A binder at this site has to cover a patch of mostly branched, nonpolar side chains while also accommodating the polar loop backbone and acidic groups beside it. The site belongs to a DUF6506 family protein from Pseudomonadota.

Target sequence: MIQIKYAFVVKAPGYSRGRQSVQMESPQFFSEFVGVADCDEAIIAIENLVLNGTQVIELCGGFSAQETTKLRSRFSGIDIGHVTYS

Starting nanobody (VHH) sequence: EVQLVESGGGLVKPGGSLRLSCAASGFTISTNMMAWFRQAPGKEREFVSAINAYGATQYADSVKGRFTISRDNAKNSLYLQMNSLRAEDTAVYYCARVTTRRSGGGITLDYYWGQGTLVTVSS

The two are predicted to dock like this:
Amino acid sequence: MIQIKYAFVVKAPGYSRGRQSVQMESPQFFSEFVGVADCDEAIIAIENLVLNGTQVIELCGGFSAQETTKLRSRFSGIDIGHVTYS
Amino acid sequence: EVQLVESGGGLVKPGGSLRLSCAASGFTISTNMMAWFRQAPGKEREFVSAINAYGATQYADSVKGRFTISRDNAKNSLYLQMNSLRAEDTAVYYCARVTTRRSGGGITLDYYWGQGTLVTVSS
Repeated sequence: MIQIKYAFVVKAPGYSRGRQSVQMESPQFFSEFVGVADCDEAIIAIENLVLNGTQVIELCGGFSAQETTKLRSRFSGIDIGHVTYS
Repeated sequence: EVQLVESGGGLVKPGGSLRLSCAASGFTISTNMMAWFRQAPGKEREFVSAINAYGATQYADSVKGRFTISRDNAKNSLYLQMNSLRAEDTAVYYCARVTTRRSGGGITLDYYWGQGTLVTVSS
């Protein structure tokens, strides 16, 4: 079966790429949370994620709509979601 | 308008090799996840291999080390190199475009299938 691979990217004060990461996995579904300091670090993190097979990226609430649009255009081969509050 | 046309199937002896091709039209293979599945008579369609837009691959355990998925973006084509073929590899092989769909129930995979190409491994 194709394992579905998600990643959640969290932009937060005091985070830096490579220092905050947790993973959860079943045979059907792999998910990963990765921390970044800013959108430039998010680009690098996402490059590594897609090279490791990630199919869907969820940008957590620290990302703006403008940053989301930029990341979507840069990574057109993958679905990128963005957490918003109604 | 999406079309996937498989070719390269045939009869081969155990231990032999075949290379399957899949010509895509109506979309650009380089920005899509692509896969090979197979279906033996009387069995359900099963996963063989996949490659994402960025080159990351997955393989079913039964084919690891024997099969290699690849693509040629200039020809808009997907390939499956099959080595060390066994009788249990006999099946109709299907090329697929794999897309993700976000809906109220989460993320699911959607498949757009080709017509298939028959591979028979027999002595």

Residues are numbered sequentially along each chain, not by an antibody scheme. However plausible they look, all structures and binding effects here are computed, not measured.

In the starting model, binder M33, F37, F47, A50, V98 and L109 gather around target I2. CDR2 lies against target V50 and G77, while CDR3 reaches target I4, Y6, V56 and D79. Each trial changes the parent sequence, meaning the best binder so far, and is compared with it.

## Trial 1: Y54→I and Y111→K

Binder Y54, in CDR2, rests against target V50, F75, G77 and I78 and hydrogen-bonds to the G77 backbone. Y111, in CDR3, only grazes target I2. Due to these changes, the predicted interaction is severely undermined. The variant has no reliable docked model, so contacts cannot show which change is responsible.

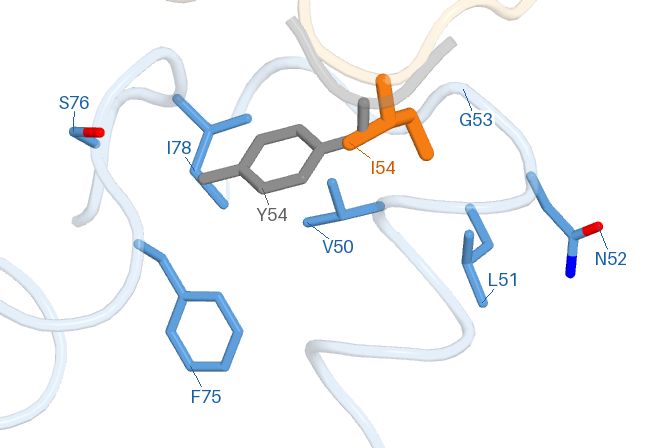
Y54→I is shown with the old side chain in gray, the new one in orange, and target residues including V50, F75 and I78 in blue. The close-ups each come from a single predicted structure, whose polar contacts are dashed; the discussion ignores those that don't recur across predictions.

## Trial 2: Y54→R, R102→F and L109→F

Binder Y54 lies between target V50 and the F75–I78 loop. In CDR3, R102 brushes target V56, I80 and G81, and L109 sits against target I2 and I4. The variant is predicted to lose much of its affinity. No binding geometry emerges with confidence, though arginine's charge may suit the nonpolar surroundings of position 54 poorly.

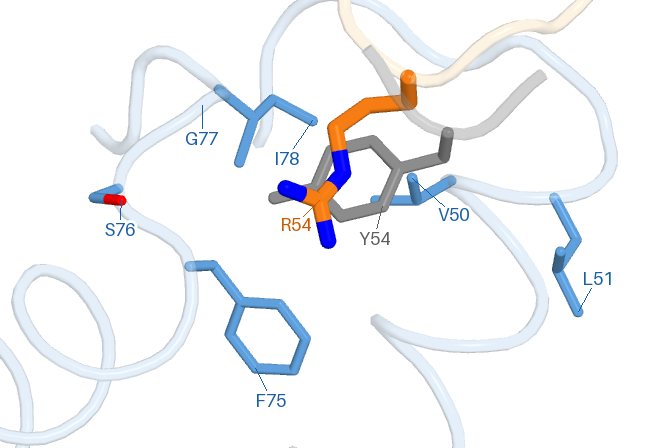
Y54→R is shown beside target V50, F75, G77 and I78.

## Trial 3: Y54→E and L109→T

These changes replace the binder's ring beside target V50 and I78 and its leucine on target I2 and I4. Where both are made, computed affinity drops steeply. The binder's placement is uncertain, but polar side chains at two largely nonpolar contacts are a plausible cause.

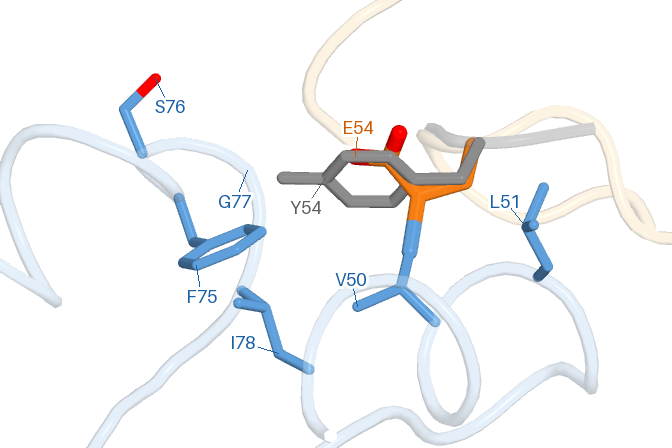
Y54→E is shown with target V50, L51 and the F75–I78 loop.

## Trial 4: M33→W and T108→D

Binder M33, in CDR1, contacts target I2 and Q55, while T108, in CDR3, has no lasting contact. Predicted affinity is greatly improved over the parent sequence, and both changes carry forward.

W33 meets the same two target residues, and its broad, rigid ring may cover them better. D108 has no steady partner either. Elsewhere, binder R102 now lies against target D79 and forms a salt bridge with it, while binder T100 and L109 lose their packing against target V56 and I2, respectively. Neither change is tested alone, so the credit cannot be divided.

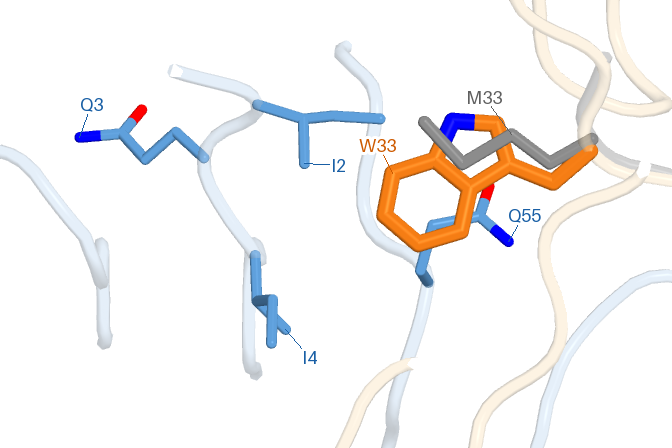
M33→W is shown with target I2, Q3, I4 and Q55.

## Trial 5: W33→L, Y54→I and V98→F

Binder W33 covers target I2 and Q55, Y54 meets target V50, G77 and I78, and V98, in CDR3, skims target I2. Owing to these changes, the modelled complex weakens sharply. There is no dependable structure to explain this, although losing two aromatic contacts together could be costly.

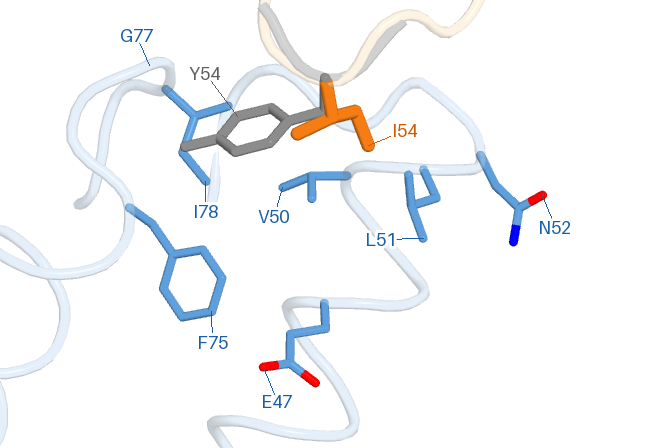
Y54→I is laid onto the earlier design's pose, near target V50, F75, G77 and I78.

## Trial 6: W33→M and S103→P

This trial returns methionine to the binder position facing target I2 and Q55, and puts proline at a CDR3 position with no steady contact. The pair is expected to weaken binding greatly.

M33 still touches target I2 and Q55, and P103 finds no partner. Binder T100 gains contact with target V56, and binder I107 with target I4 and F29, so the contacts do not explain the loss. Together with trial 4, the result suggests that tryptophan matters, though proline may also constrain CDR3 unfavorably.

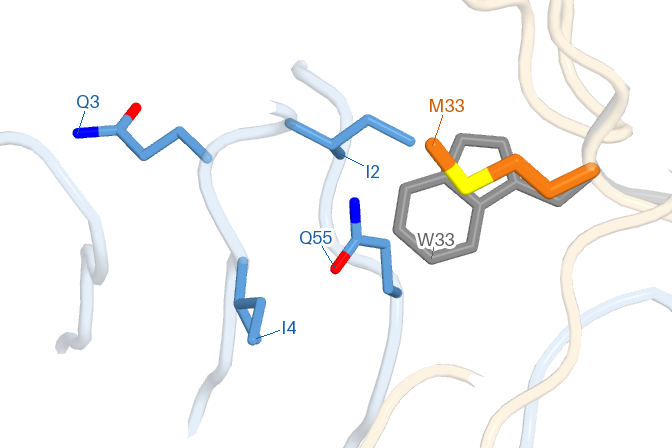
W33→M is shown beside target I2, Q3, I4 and Q55.

## Trial 7: N52→S and Q58→E

In CDR2, binder N52 and Q58 hydrogen-bond to the backbone of target V50 and Q3, respectively. Due to these changes, the predicted interaction is undermined.

S52 only brushes target V50 and Q55, and binder E58 trades the backbone bond for a salt bridge with target K5. Binder R102 also loses its packing against target D79. The new charge pair apparently does not repay these combined losses.

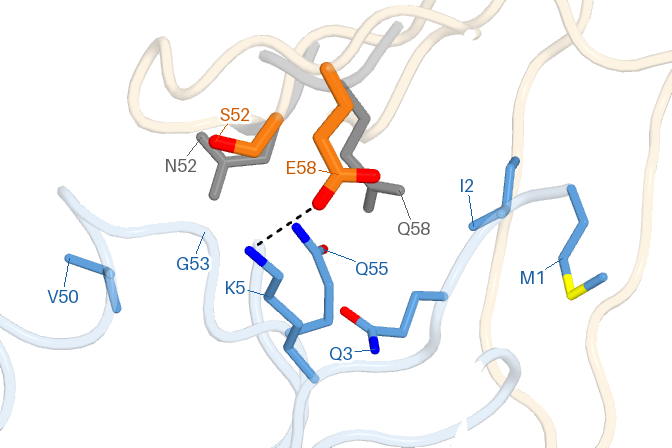
N52→S and Q58→E are shown with target Q3, K5, V50 and Q55.

## Trial 8: T100→E, I107→F and L109→D

In the binder's CDR3, T100 hydrogen-bonds to target D79, I107 leans on target Y6 and V56, and L109 meets target I4. The variant is predicted to lose affinity by a wide margin. Its contacts cannot be assigned reliably, but one carboxylate near acidic D79 and another against nonpolar I4 would both be expected to cost binding energy.

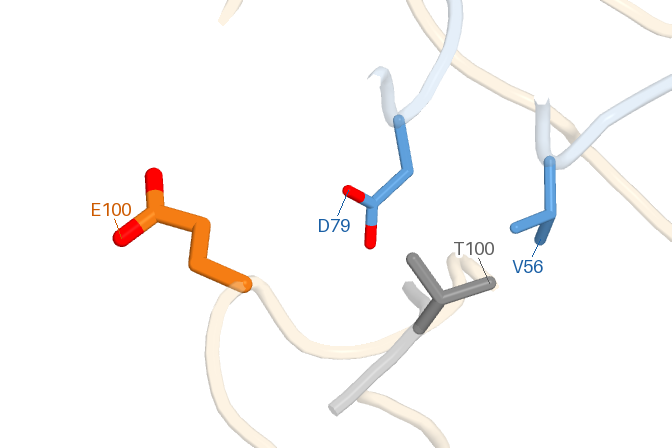
T100→E is laid onto the earlier design's pose, beside target V56 and D79.

## Trial 9: W33→Y and A56→S

Binder W33 lies over target I2 and Q55, and A56, in CDR2, lightly touches target V50 through G53. Where these changes are made, modelled affinity falls a long way. No convincing docked structure results. A smaller aromatic ring may be unable to stand in for tryptophan, but the serine could also contribute.

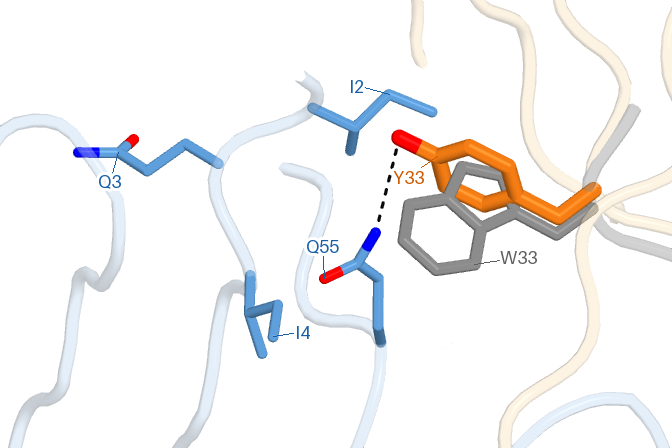
W33→Y is shown with target I2, Q3, I4 and Q55.

## Trial 10: T28→L, T99→R and T100→V

Binder T28, in CDR1, and T99, in CDR3, have no steady contacts, while T100 hydrogen-bonds to target D79. Predicted affinity is improved over the parent sequence, and all three changes carry forward alongside W33 and D108.

V100 gives up the hydrogen bond and nestles against target I4, Y6 and V56, while L28 and R99 make no lasting contact. Binder Q58 adds packing against target Q3, binder I107 shifts from target V56 to F29, and binder R102 loses a salt bridge with target E58. Valine has threonine's shape with a methyl in place of the hydroxyl, which probably suits this nonpolar strand surface. Indirect effects of the other two changes remain possible.

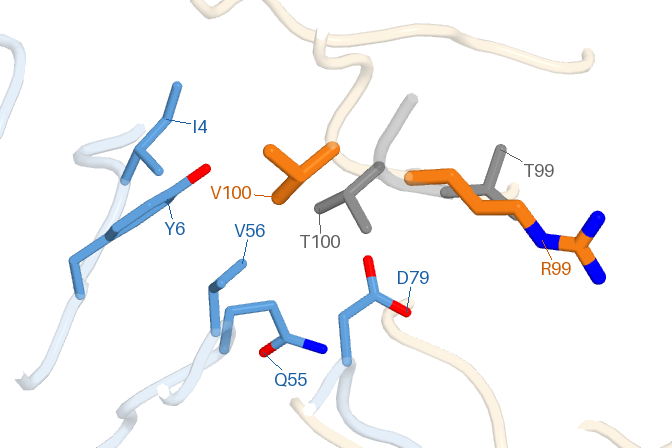
T100→V and T99→R are shown with target I4, Y6, V56 and D79.

## Trial 11: Y54→F and R102→K

Binder Y54 now contacts target V50 and S76 and hydrogen-bonds to the S76 backbone. Binder R102 forms a salt bridge with target D79 and a hydrogen bond with target Y6. Owing to these changes, the predicted complex weakens.

F54 fits against target V50, F75 and I78 without the backbone bond. K102 keeps the salt bridge and touches target Y6 and V56, but no longer hydrogen-bonds to Y6. Each change removes a hydrogen bond, suggesting that the tyrosine hydroxyl, the arginine guanidinium or both supply something that ring and charge alone do not.

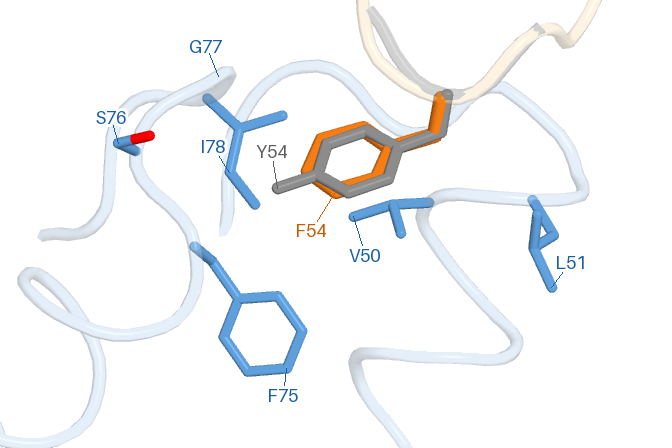
Y54→F is shown beside target V50, F75, S76 and I78.

## Trial 12: Y54→I and I107→V

Binder Y54 spans target V50 and S76, and I107 rests on target Y6 and F29. The changes are expected to weaken binding severely, and the binder cannot be placed with confidence. Both replacements are nonpolar but smaller, so reach and shape may matter as well as hydrophobicity.

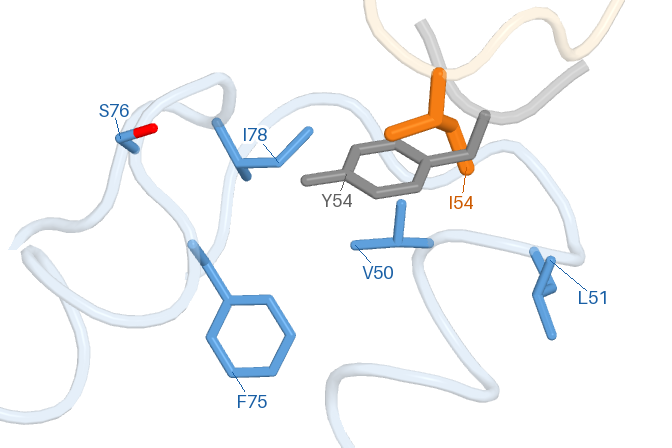
Y54→I is shown with target V50, F75, S76 and I78.

## Trial 13: V98→G, I107→L and L109→G

Binder V98 touches target I2, I107 meets target Y6 and F29, and L109 covers target I2 and I4. Due to these changes, the computed interaction is badly undermined. No trustworthy pose is available, but the glycines plausibly strip cover from target I2 and make CDR3 more flexible.

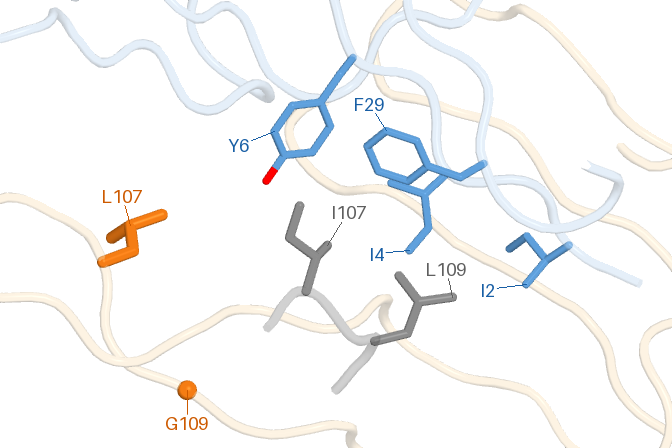
I107→L and L109→G are laid onto the earlier design's pose, near target I2, I4, Y6 and F29.

## Trial 14: V100→D, R102→Y and L109→I

Binder V100 sits on target I4, Y6 and V56, R102 links target Y6 and D79, and L109 contacts target I2 and I4. The variant is predicted to lose a great deal of affinity. Its geometry is unresolved, though adding an acid near target D79 while removing that residue's positive partner is a likely penalty.

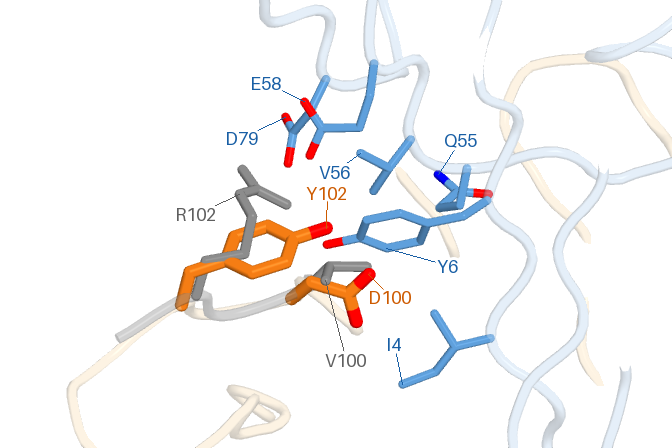
R102→Y and V100→D are laid onto the earlier design's pose, beside target Y6, V56, E58 and D79.

## Trial 15: A53→G, D108→I and L109→F

Binder A53, in CDR2, abuts target G77, D108 grazes target I4, and L109 lies on target I2 and I4. Where these changes are made, predicted affinity falls sharply. Without a reliable complex the cause stays open, although phenylalanine may be too bulky for the leucine's place.

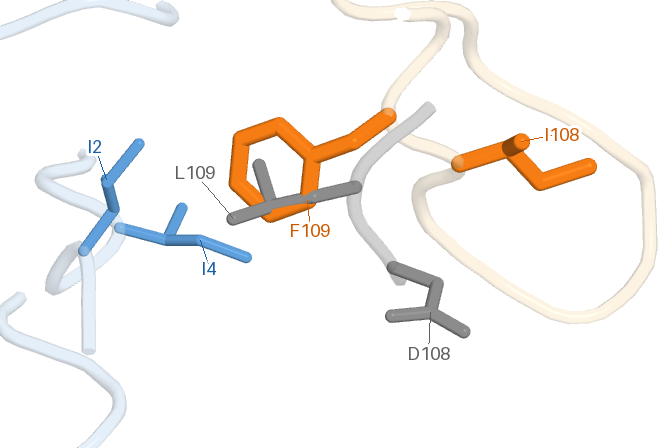
L109→F and D108→I are shown with target I2 and I4.

## Trial 16: N52→T and V100→I

Binder N52 hydrogen-bonds to the backbone of target V50, and V100 contacts target I4, Y6 and V56. Predicted affinity is roughly retained, and the parent sequence stays as it is.

T52 lies against target G53 and Q55, I100 only skims target I4, Y6, Q55 and V56, and binder Y54 gains contact with target I78. The new packing may offset the lost hydrogen bond and the looser fit at position 100. The bond from binder N52 therefore appears replaceable, and may not by itself explain trial 7.

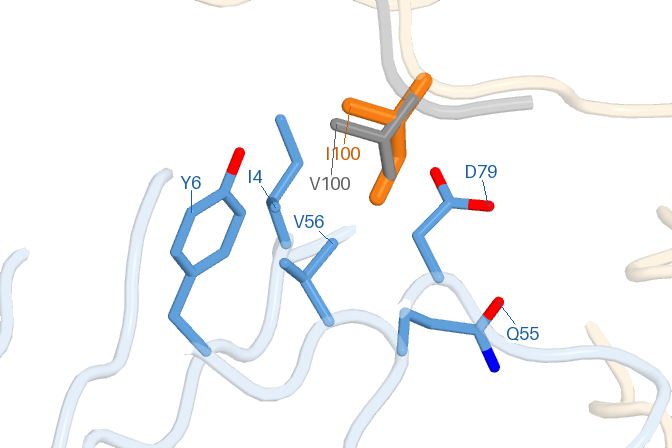
V100→I is shown with target I4, Y6, Q55 and V56.

## The best design and what the predictions favor

The best design combines M33→W and T108→D from trial 4 with T28→L, T99→R and T100→V from trial 10. It is predicted to bind far better than the start, and its interface is modelled with confidence.

Final sequence: EVQLVESGGGLVKPGGSLRLSCAASGFLISTNWMAWFRQAPGKEREFVSAINAYGATQYADSVKGRFTISRDNAKNSLYLQMNSLRAEDTAVYYCARVRVRRSGGGIDLDYYWGQGTLVTVSS

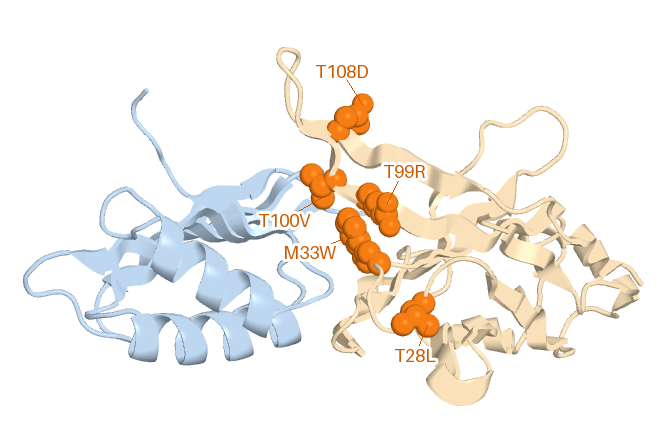
The whole final complex is shown with the target in pale blue, the binder in pale orange, and side chains that differ from the start as orange spheres.

The predictions favor close nonpolar cover over the target's N-terminus and neighboring strands. Binder W33 provides a large ring against target I2 and Q55, and binder F47, A50, V98 and L109 complete the enclosure of I2. Aliphatic side chains at binder positions 100, 107 and 109 cover target I4, Y6, F29 and V56. Binder L28, R99 and D108 accompany the gains but have no clear interface role.

Around that core, the favored polar groups are binder Y54 for the backbone of the target's S76–G77 loop, binder Q58 for the backbone of target Q3, and binder R102 for target D79 and Y6. Threonine at binder position 52 and isoleucine at 100 are tolerated together.

The predictions disfavor acids at binder position 100, glycines at the nonpolar contacts, and every tested replacement of W33, Y54 or L109. Because all of these changes come in combinations, each single-position preference remains an inference.